Biochemist: The target is the N-terminal domain-containing DsbD thiol:disulfide interchange protein from Bacteroidota.

Target sequence: MALNAQLINPVSWTFSAKKLGTNTYEIHMTATIQDGWHLYSQNQPEDAIAIPTTFTINPNPLIKLNGKVKEKGKLEKFIDKTLDLSANQYSDKVEFMQVVNLKGKAKTNFSGSVEYQTCDNKKCLPPKTVNFNVALN

Starting nanobody, numbered sequentially: QVQLQESGGGLVQAGGSLRLSCAASGNPFSFYYIGWYRQAPGKEREFVAAINIRGKTNYADSVKGRFTISRDNAKNTVYLQMNSLKPEDTAVYYCASGFGSYWGQGTQVTVSS

Structure prediction before any mutation:
């Protein structure tokens, strides 16, 4: 049996929207991370070679993005002075949040993709992409 | 089960060039980040350069502008092009991966004045 296939996907994603006001939503893009693994912040130290988590949001003329994608979680500033490695990363859970404003009352969707890489203390998986499509209104 | 093998070391006069290779075999997921380190006699091992699977690099200040790290993912090989060599670059050069879990045997670089 191919037991290694069960270690290929240590991150599960959920995507939802929280209404903040009449035309305002907060999109939650939440990663739950298997023990022993970590996911990288969108924001890395200048000298870091870690592959940051990257969101690509599909254009939608009914939606205005309000600010950048924010992160909520216990940020870990990893440093290994012997190897001169540094990275900003998360274990266990991290929420990525985007506030959006709707231009009118029509039903629409917030959609896009997230590219991320996960590593444990010895190896990294290939970067993966997860698509999302969140209904608004 | 990961193996790293350095090659390309040797004796060179100051101002010269050498190209080191680090051939990797075994689990490819352990090669996403590969670095070069060096240790001179009587000194602690120090960082030289590192590269990720997408080609992003970082260099020690002492080698910036003179050394270039690169990789050929089809060959699972990482290179260190060392130009404008100085006697203080004399050291055993090691490649490492797996966040320090795997090290090669080292290759001697000697720069004569």
């Amino acid at each position: 049996m191919a037991l290694n296939a069960q270690l290929i996907n240590p991150v599960s994603w959920t995507f939802s929207a929280k209404k903040l006001g009449t035309n305002t939503y907060e999109i939650h893009m939440t990663a739950t991370i298997q023990d022993g693994w970590h996911l990288y912040s969108q924001n890395q130290p200048e000298d870091a070679i870690a592959i940051p988590t990257t969101f690509t949001i599909n254009p939608n003329p009914l939606i205005k993005l309000n600010g950048k994608v924010k992160e909520k979680g216990k940020l870990e500033k990893f440093i290994d002075k012997t190897l001169d490695l540094s990275a900003n990363q998360y274990s266990d859970k991290v929420e990525f949040m985007q506030v959006v404003n709707l231009k009118g009352k029509a039903k629409t969707n917030f959609s896009g993709s997230v590219e991320y890489q996960t590593c444990d203390n010895k190896k990294c998986l290939p970067p993966k992409t997860v698509n999302f499509n969140v209904a608004l209104n | 089960q990961v193996q790293l093998q350095e090659s390309g070391g040797g004796l060179v006069q100051a101002g010269g060039s050498l190209r080191l290779s680090c051939a990797a075999s075994g689990n490819p997921f352990s090669f996403y980040y590969i670095g070069w380190y060096r240790q001179a006699p009587g000194k602690e091992r120090e960082f030289v350069a590192a590269i990720n699977i997408r080609g992003k690099t970082n260099y020690a200040d002492s080698v910036k502008g003179r050394f270039t790290i690169s990789r050929d993912n089809a060959k699972n090989t990482v290179y260190l092009q060392m130009n404008s060599l100085k006697p203080e670059d004399t050291a055993v050069y090691y490649c490492a991966s797996g966040f320090g879990s795997y090290w090669g045997q080292g290759t001697q670089v000697t720069v004569s004045s």

Structural biologist: Every structure and effect on binding here comes from computation rather than measurement.

Biochemist: With the starting nanobody as the reference, what does F99I in CDR3 do?

Structural biologist: Predicted affinity is lower. The binder's Phe99 lies against target Leu85, Cys119 and the loop from Asn121 to Cys124. Isoleucine keeps only Leu85 and Asn121, so it seems too small to span that surface alone. Binder Lys56 also stops resting against target Ile49.

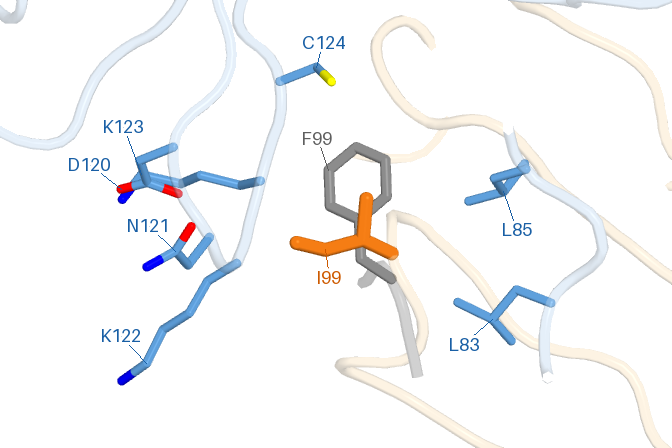
F99I near target Leu85 and Asn121 to Cys124, with the old side chain gray, the new one orange and target residues blue. Each close-up shows one of several predicted models, with close polar atoms joined by dashes; the description keeps to bonds found in a majority of the models.

Biochemist: What about F29M+R54N, in CDR1 and CDR2?

Structural biologist: That mutant ranks worse. Met29 still meets target Leu125 and Pro126 and adds Ala5, but loses the backbone hydrogen bond to Cys124. Arg54 contacts target Ile51 and Pro127 and forms a salt bridge with Glu115, whereas the short, neutral Asn54 only grazes Ile51. Either mutation could be responsible.

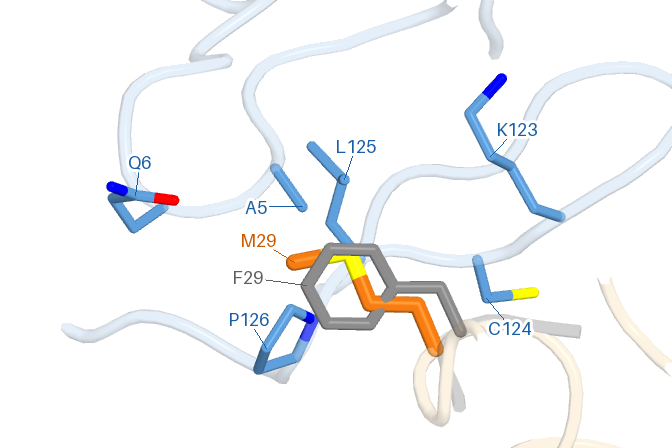
F29M beside target Ala5, Cys124, Leu125 and Pro126.

Biochemist: And R54G by itself?

Structural biologist: It ranks worse than the reference. With no side chain, Gly54 gives up target Ile51, Pro127 and Glu115. This suggests that arginine's reach, its charge or both are useful here.

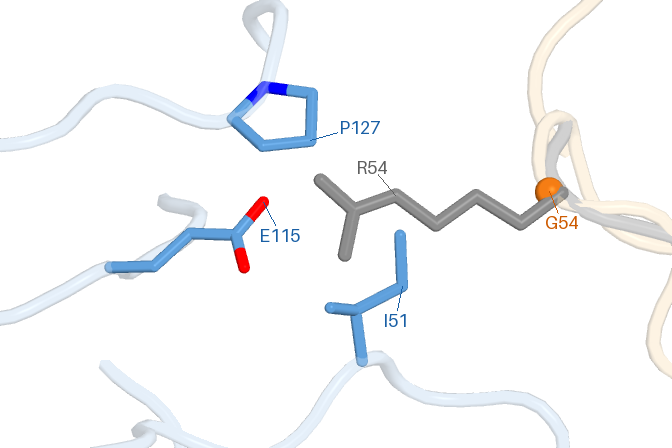
R54G with target Ile51, Glu115 and Pro127.

Biochemist: How does R54F+Y102R fare?

Structural biologist: Predicted affinity is far lower, and the binder cannot be placed reliably, so its new contacts are unknown. Phenylalanine cannot replace the salt bridge to target Glu115. In CDR3, Tyr102 only brushes target Lys122, where arginine might meet charge repulsion, but the two effects cannot be separated.

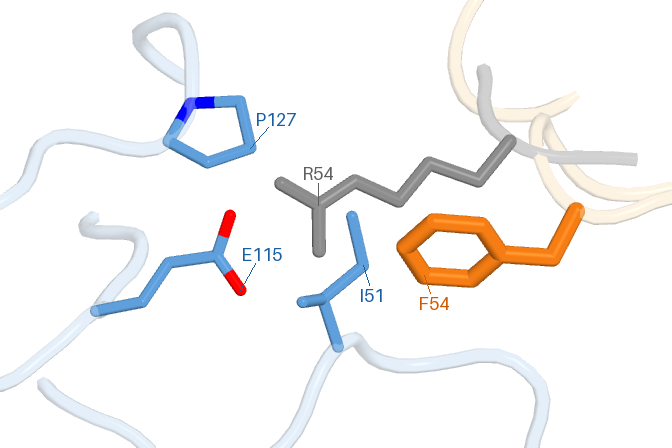
R54F near target Ile51, Glu115 and Pro127.

Biochemist: What happens with S101T in CDR3?

Structural biologist: The ranking is essentially unchanged, and the reference stays. Ser101 rests against target Lys122, which the branched threonine hardly reaches. Binder Phe29 loses its backbone hydrogen bond to target Cys124, and binder Tyr32 its contact with Leu125, apparently at little net cost.

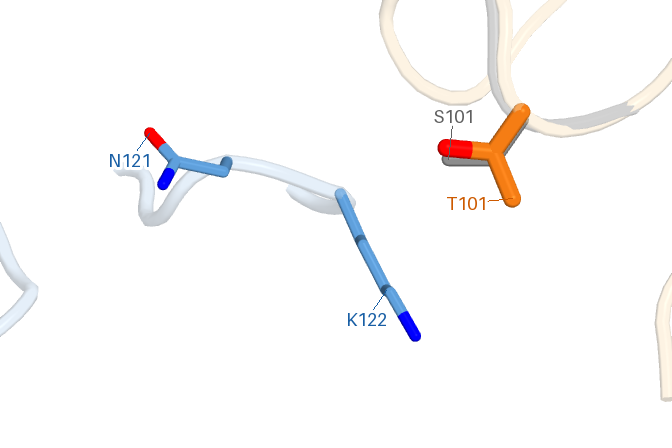
S101T beside target Asn121 and Lys122.

Biochemist: What does N58E+F99K give?

Structural biologist: A far worse ranking, with no trustworthy model of the complex. In the reference, CDR2's Asn58 touches target Asp47 and hydrogen-bonds to Asp84, so glutamate would probably be repelled. Lys99 would also bring a charge to where phenylalanine covers target Leu85, Cys119 and Cys124. Both may contribute.

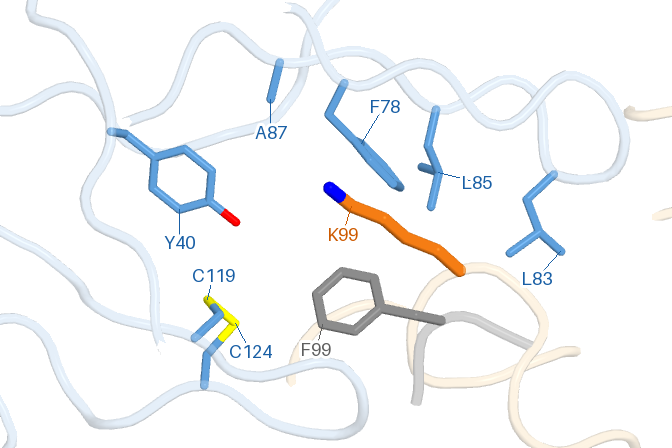
F99K laid onto the reference pose, near target Leu85, Cys119 and Cys124.

Biochemist: And N58Q+S101P?

Structural biologist: Here too, predicted affinity is much lower, and the binding arrangement is uncertain. The longer Gln58 might miss asparagine's hydrogen bond to target Asp84, while Pro101 could constrain CDR3 beside target Lys122. Neither explanation is established.

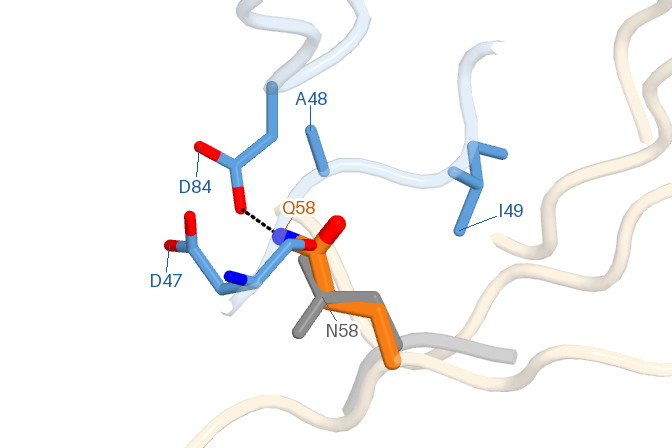
N58Q with target Asp47, Ile49 and Asp84.

Biochemist: Where does R54I+N58F land?

Structural biologist: It ranks far worse, with no dependable placement on the target. Both mutations put hydrophobic side chains where the reference has polar partners for target acids: Arg54 for Glu115 and Asn58 for Asp84. Losing those pairings is a plausible cause.

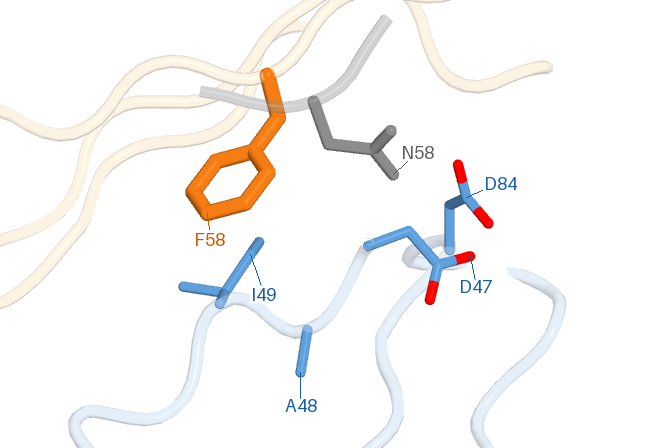
N58F beside target Asp47, Ile49 and Asp84.

Biochemist: What is the effect of K56Y in CDR2?

Structural biologist: This mutant has lower predicted affinity. Lys56 lies against target Ile49 and hydrogen-bonds to the backbone of Ala48. Tyrosine keeps Ile49 and reaches Pro52, but loses that bond, and the extra contact apparently fails to compensate.

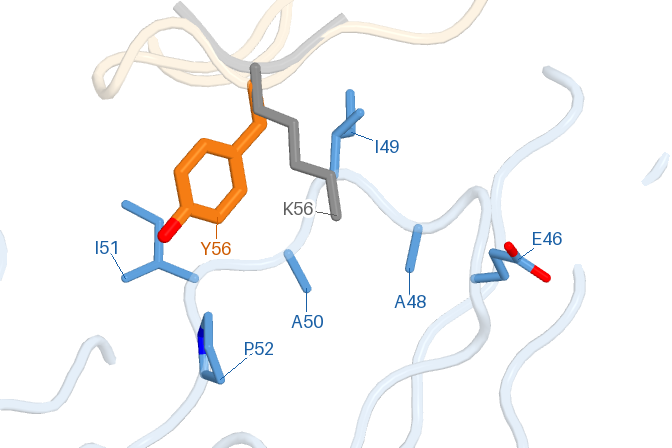
K56Y among target Ala48, Ile49 and Pro52.

Biochemist: How about S30Y+Y32R in CDR1?

Structural biologist: The pair ranks much worse, and its contacts cannot be predicted with confidence. Ser30 only skims target Lys122 and Lys123, but Tyr32 covers Cys124, Leu125 and Pro126. Arginine may suit that nonpolar stretch poorly, or the bulky Tyr30 may crowd the loop.

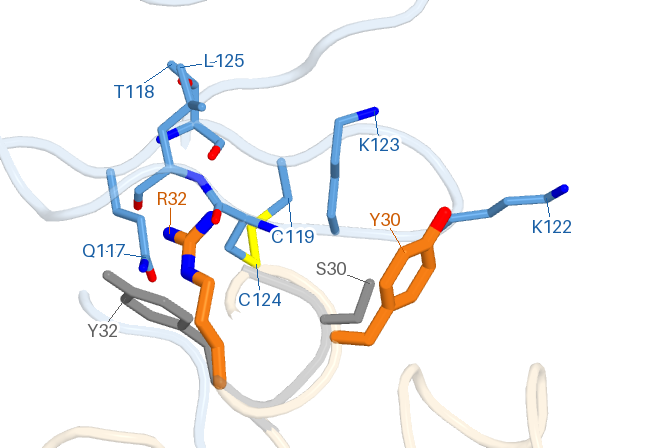
S30Y+Y32R laid onto the reference pose, beside target Lys122 to Leu125.

Biochemist: What comes of G98L+F99I in CDR3?

Structural biologist: Predicted affinity is higher, and this becomes the reference. Gly98 scarcely meets target Asn121 and Lys122, whereas Leu98 nestles against Leu83 and Leu85. Ile99 retains Lys122, Lys123 and Cys124 from phenylalanine's footprint. Binder Gly100 gains a backbone-to-backbone hydrogen bond with target Asn121, and binder Tyr33 adds packing against Ile51 and Gln117.

Since F99I alone ranks worse, G98L makes the difference in this pairing. Leucine probably covers the hydrophobic patch, leaving isoleucine to settle against the neighbouring loop.

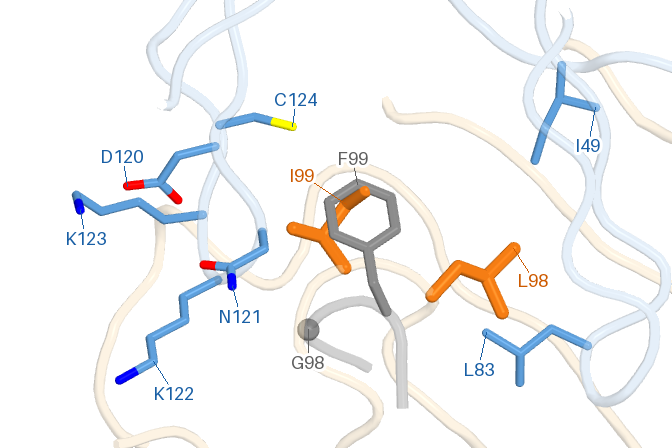
G98L+F99I with target Leu83 and Asn121 to Cys124.

Biochemist: From that reference, what does N52S+G100Y do?

Structural biologist: It ranks far worse, and no reliable complex emerges. CDR2's Asn52 touches target Ile49 and hydrogen-bonds to its backbone, which serine may be too short to do. Replacing the flexible Gly100 with tyrosine could also disturb its backbone bond to target Asn121.

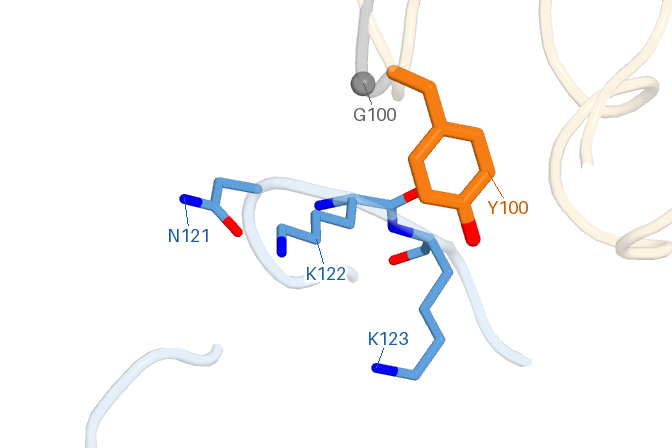
G100Y laid onto the reference pose, near target Asn121, Lys122 and Lys123.

Biochemist: And S30P in CDR1?

Structural biologist: That ranks better and is carried forward. In the reference, Ser30 hydrogen-bonds to the backbone of target Lys122, while Pro30 has no consistent partner. Binder Pro28 gains contact with target Lys123, but binder Phe29 loses its backbone bond to Cys124. These contacts do not readily explain the gain; proline may stiffen the loop in a useful shape.

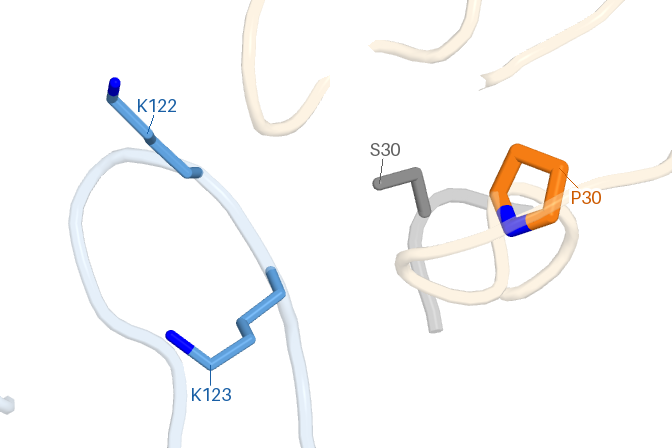
S30P beside target Lys122 and Lys123.

Biochemist: How does R54K compare?

Structural biologist: Its predicted affinity is lower. Lys54 keeps the salt bridge to target Glu115 and the contact with Ile51, but loses Pro127. Positive charge alone therefore seems insufficient, and arginine's longer reach and broad guanidinium group probably fit better.

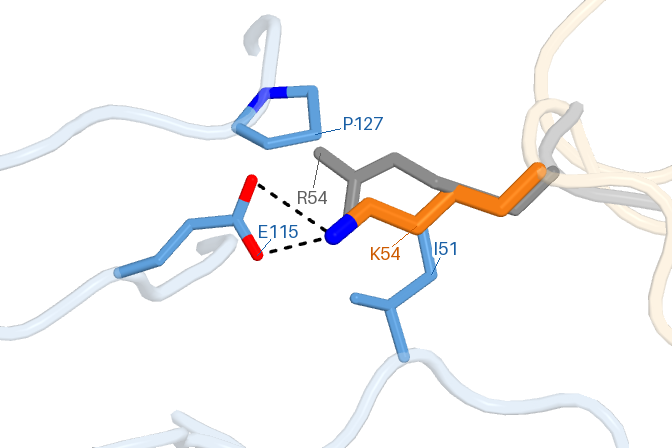
R54K with target Ile51, Glu115 and Pro127.

Biochemist: What about I34M+N58K?

Structural biologist: Predicted affinity is higher, making this mutant the reference. Position 34 in CDR1 has no persistent target contact with either side chain. Asn58 in the preceding reference touches target Asp47 and hydrogen-bonds to its backbone. Lys58 still touches Asp47, forms salt bridges with both Asp47 and Asp84, and hydrogen-bonds to the Asp84 backbone. That charge match is the likely explanation, though an indirect contribution from Met34 cannot be excluded.

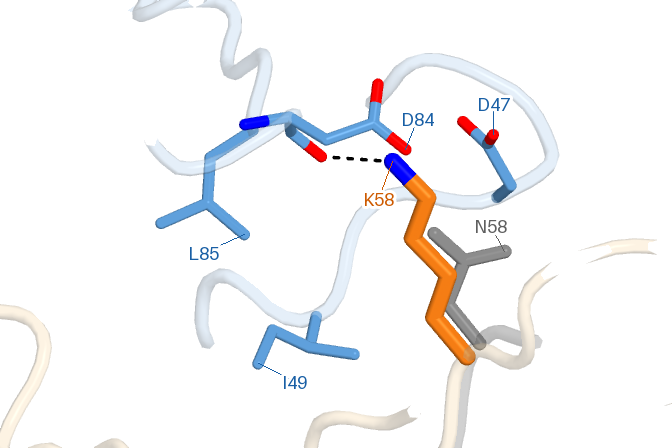
N58K near target Asp47, Ile49, Asp84 and Leu85.

Biochemist: What happens with Y33T+A50Y?

Structural biologist: The mutant ranks far worse. CDR1's Tyr33 contacts target Ile49, Ala50, Ile51 and Cys124, and hydrogen-bonds to Gln117 and the Ile51 backbone. Threonine keeps only Ile49. In CDR2, the binder's Ala50 just grazes target Ile49, while Tyr50 lies against Ile49 and Leu85 and bonds to the Leu83 backbone. The binder also moves, and its Tyr32 loses target Leu125. The added contacts seem unable to offset these disruptions.

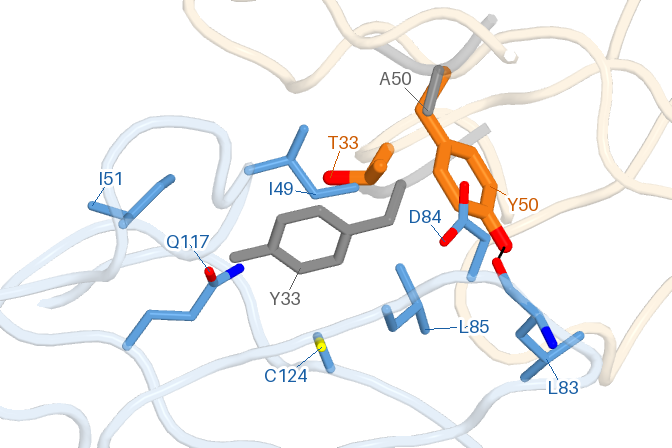
Y33T+A50Y among target Ile49, Ile51, Leu83, Leu85 and Gln117.

Biochemist: And F29Y+L98P?

Structural biologist: Predicted affinity is much lower. Tyr29 keeps target Leu125 and Pro126 and adds Lys123, Pro98 still meets Leu83 and Leu85, and binder Ile99 loses target Cys124. Such modest changes hardly explain so large a drop. Proline might strain CDR3, or the new hydroxyl might be poorly accommodated.

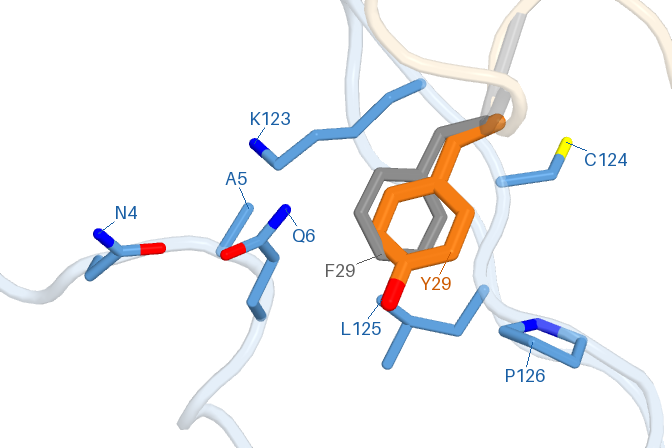
F29Y beside target Lys123, Leu125 and Pro126.

Biochemist: How does Y33G+I99L fare?

Structural biologist: It ranks worse. Gly33 loses all of tyrosine's contacts, and Leu99 keeps target Lys122 and Lys123 but not Cys124. The binder repositions, bringing its Phe31 against target Cys124 and Leu125, with a backbone hydrogen bond to Gln117. Meanwhile its Tyr32 leaves target Leu125 and Pro126, and its Lys56 leaves Ile49. Phe31 may partly stand in for the missing ring.

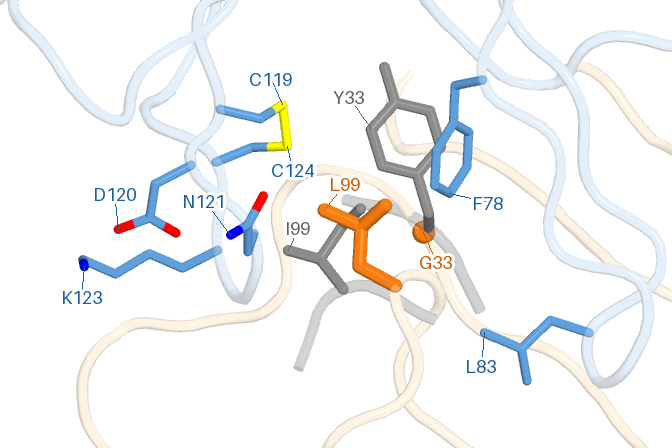
Y33G+I99L with target Leu83, Cys119, Lys123 and Cys124.

Biochemist: Which design ranks best overall?

Structural biologist: The one carrying S30P+I34M+N58K+G98L+F99I. It ranks far better than the start, and its interface is predicted with confidence.

Final sequence: QVQLQESGGGLVQAGGSLRLSCAASGNPFPFYYMGWYRQAPGKEREFVAAINIRGKTKYADSVKGRFTISRDNAKNTVYLQMNSLKPEDTAVYYCASLIGSYWGQGTQVTVSS

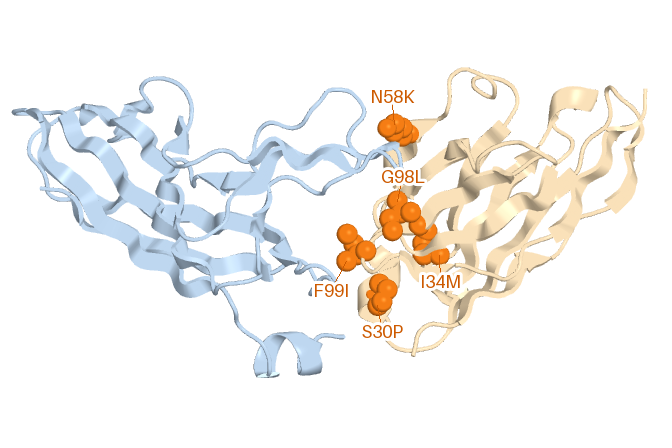
The final complex, with the target pale blue, the binder pale orange and side chains that differ from the start as orange spheres.

Biochemist: What does this target want from a binder?

Structural biologist: The predictions favor hydrophobic packing combined with well-placed positive charges. In CDR1, aromatic Phe29 and Tyr32 cover target Leu125 and Pro126, while Tyr33 offers both a ring and hydrogen bonds around Ile51 and Gln117. In CDR3, Leu98 meets target Leu83 and Leu85, Ile99 follows Lys122 to Cys124, and Gly100 bonds to the Asn121 backbone. Framework Tyr37, Phe47 and Trp103 contact target Leu83 or Asp84, though no mutant probes them.

In CDR2, the favored arrangement has Arg54 facing target Glu115, Lys58 between Asp47 and Asp84, and Asn52 and Lys56 hydrogen-bonding to the backbone of Ile49 and Ala48. Proline is also preferred at binder position 30, perhaps for loop shape.

The predictions disfavor replacing Arg54, even with lysine, putting tyrosine at 56, or using Ile99 without Leu98. Mutants that remove Tyr32 or Tyr33, put an acid at 58 or introduce proline into CDR3 also rank worse, though that evidence comes only from paired mutations.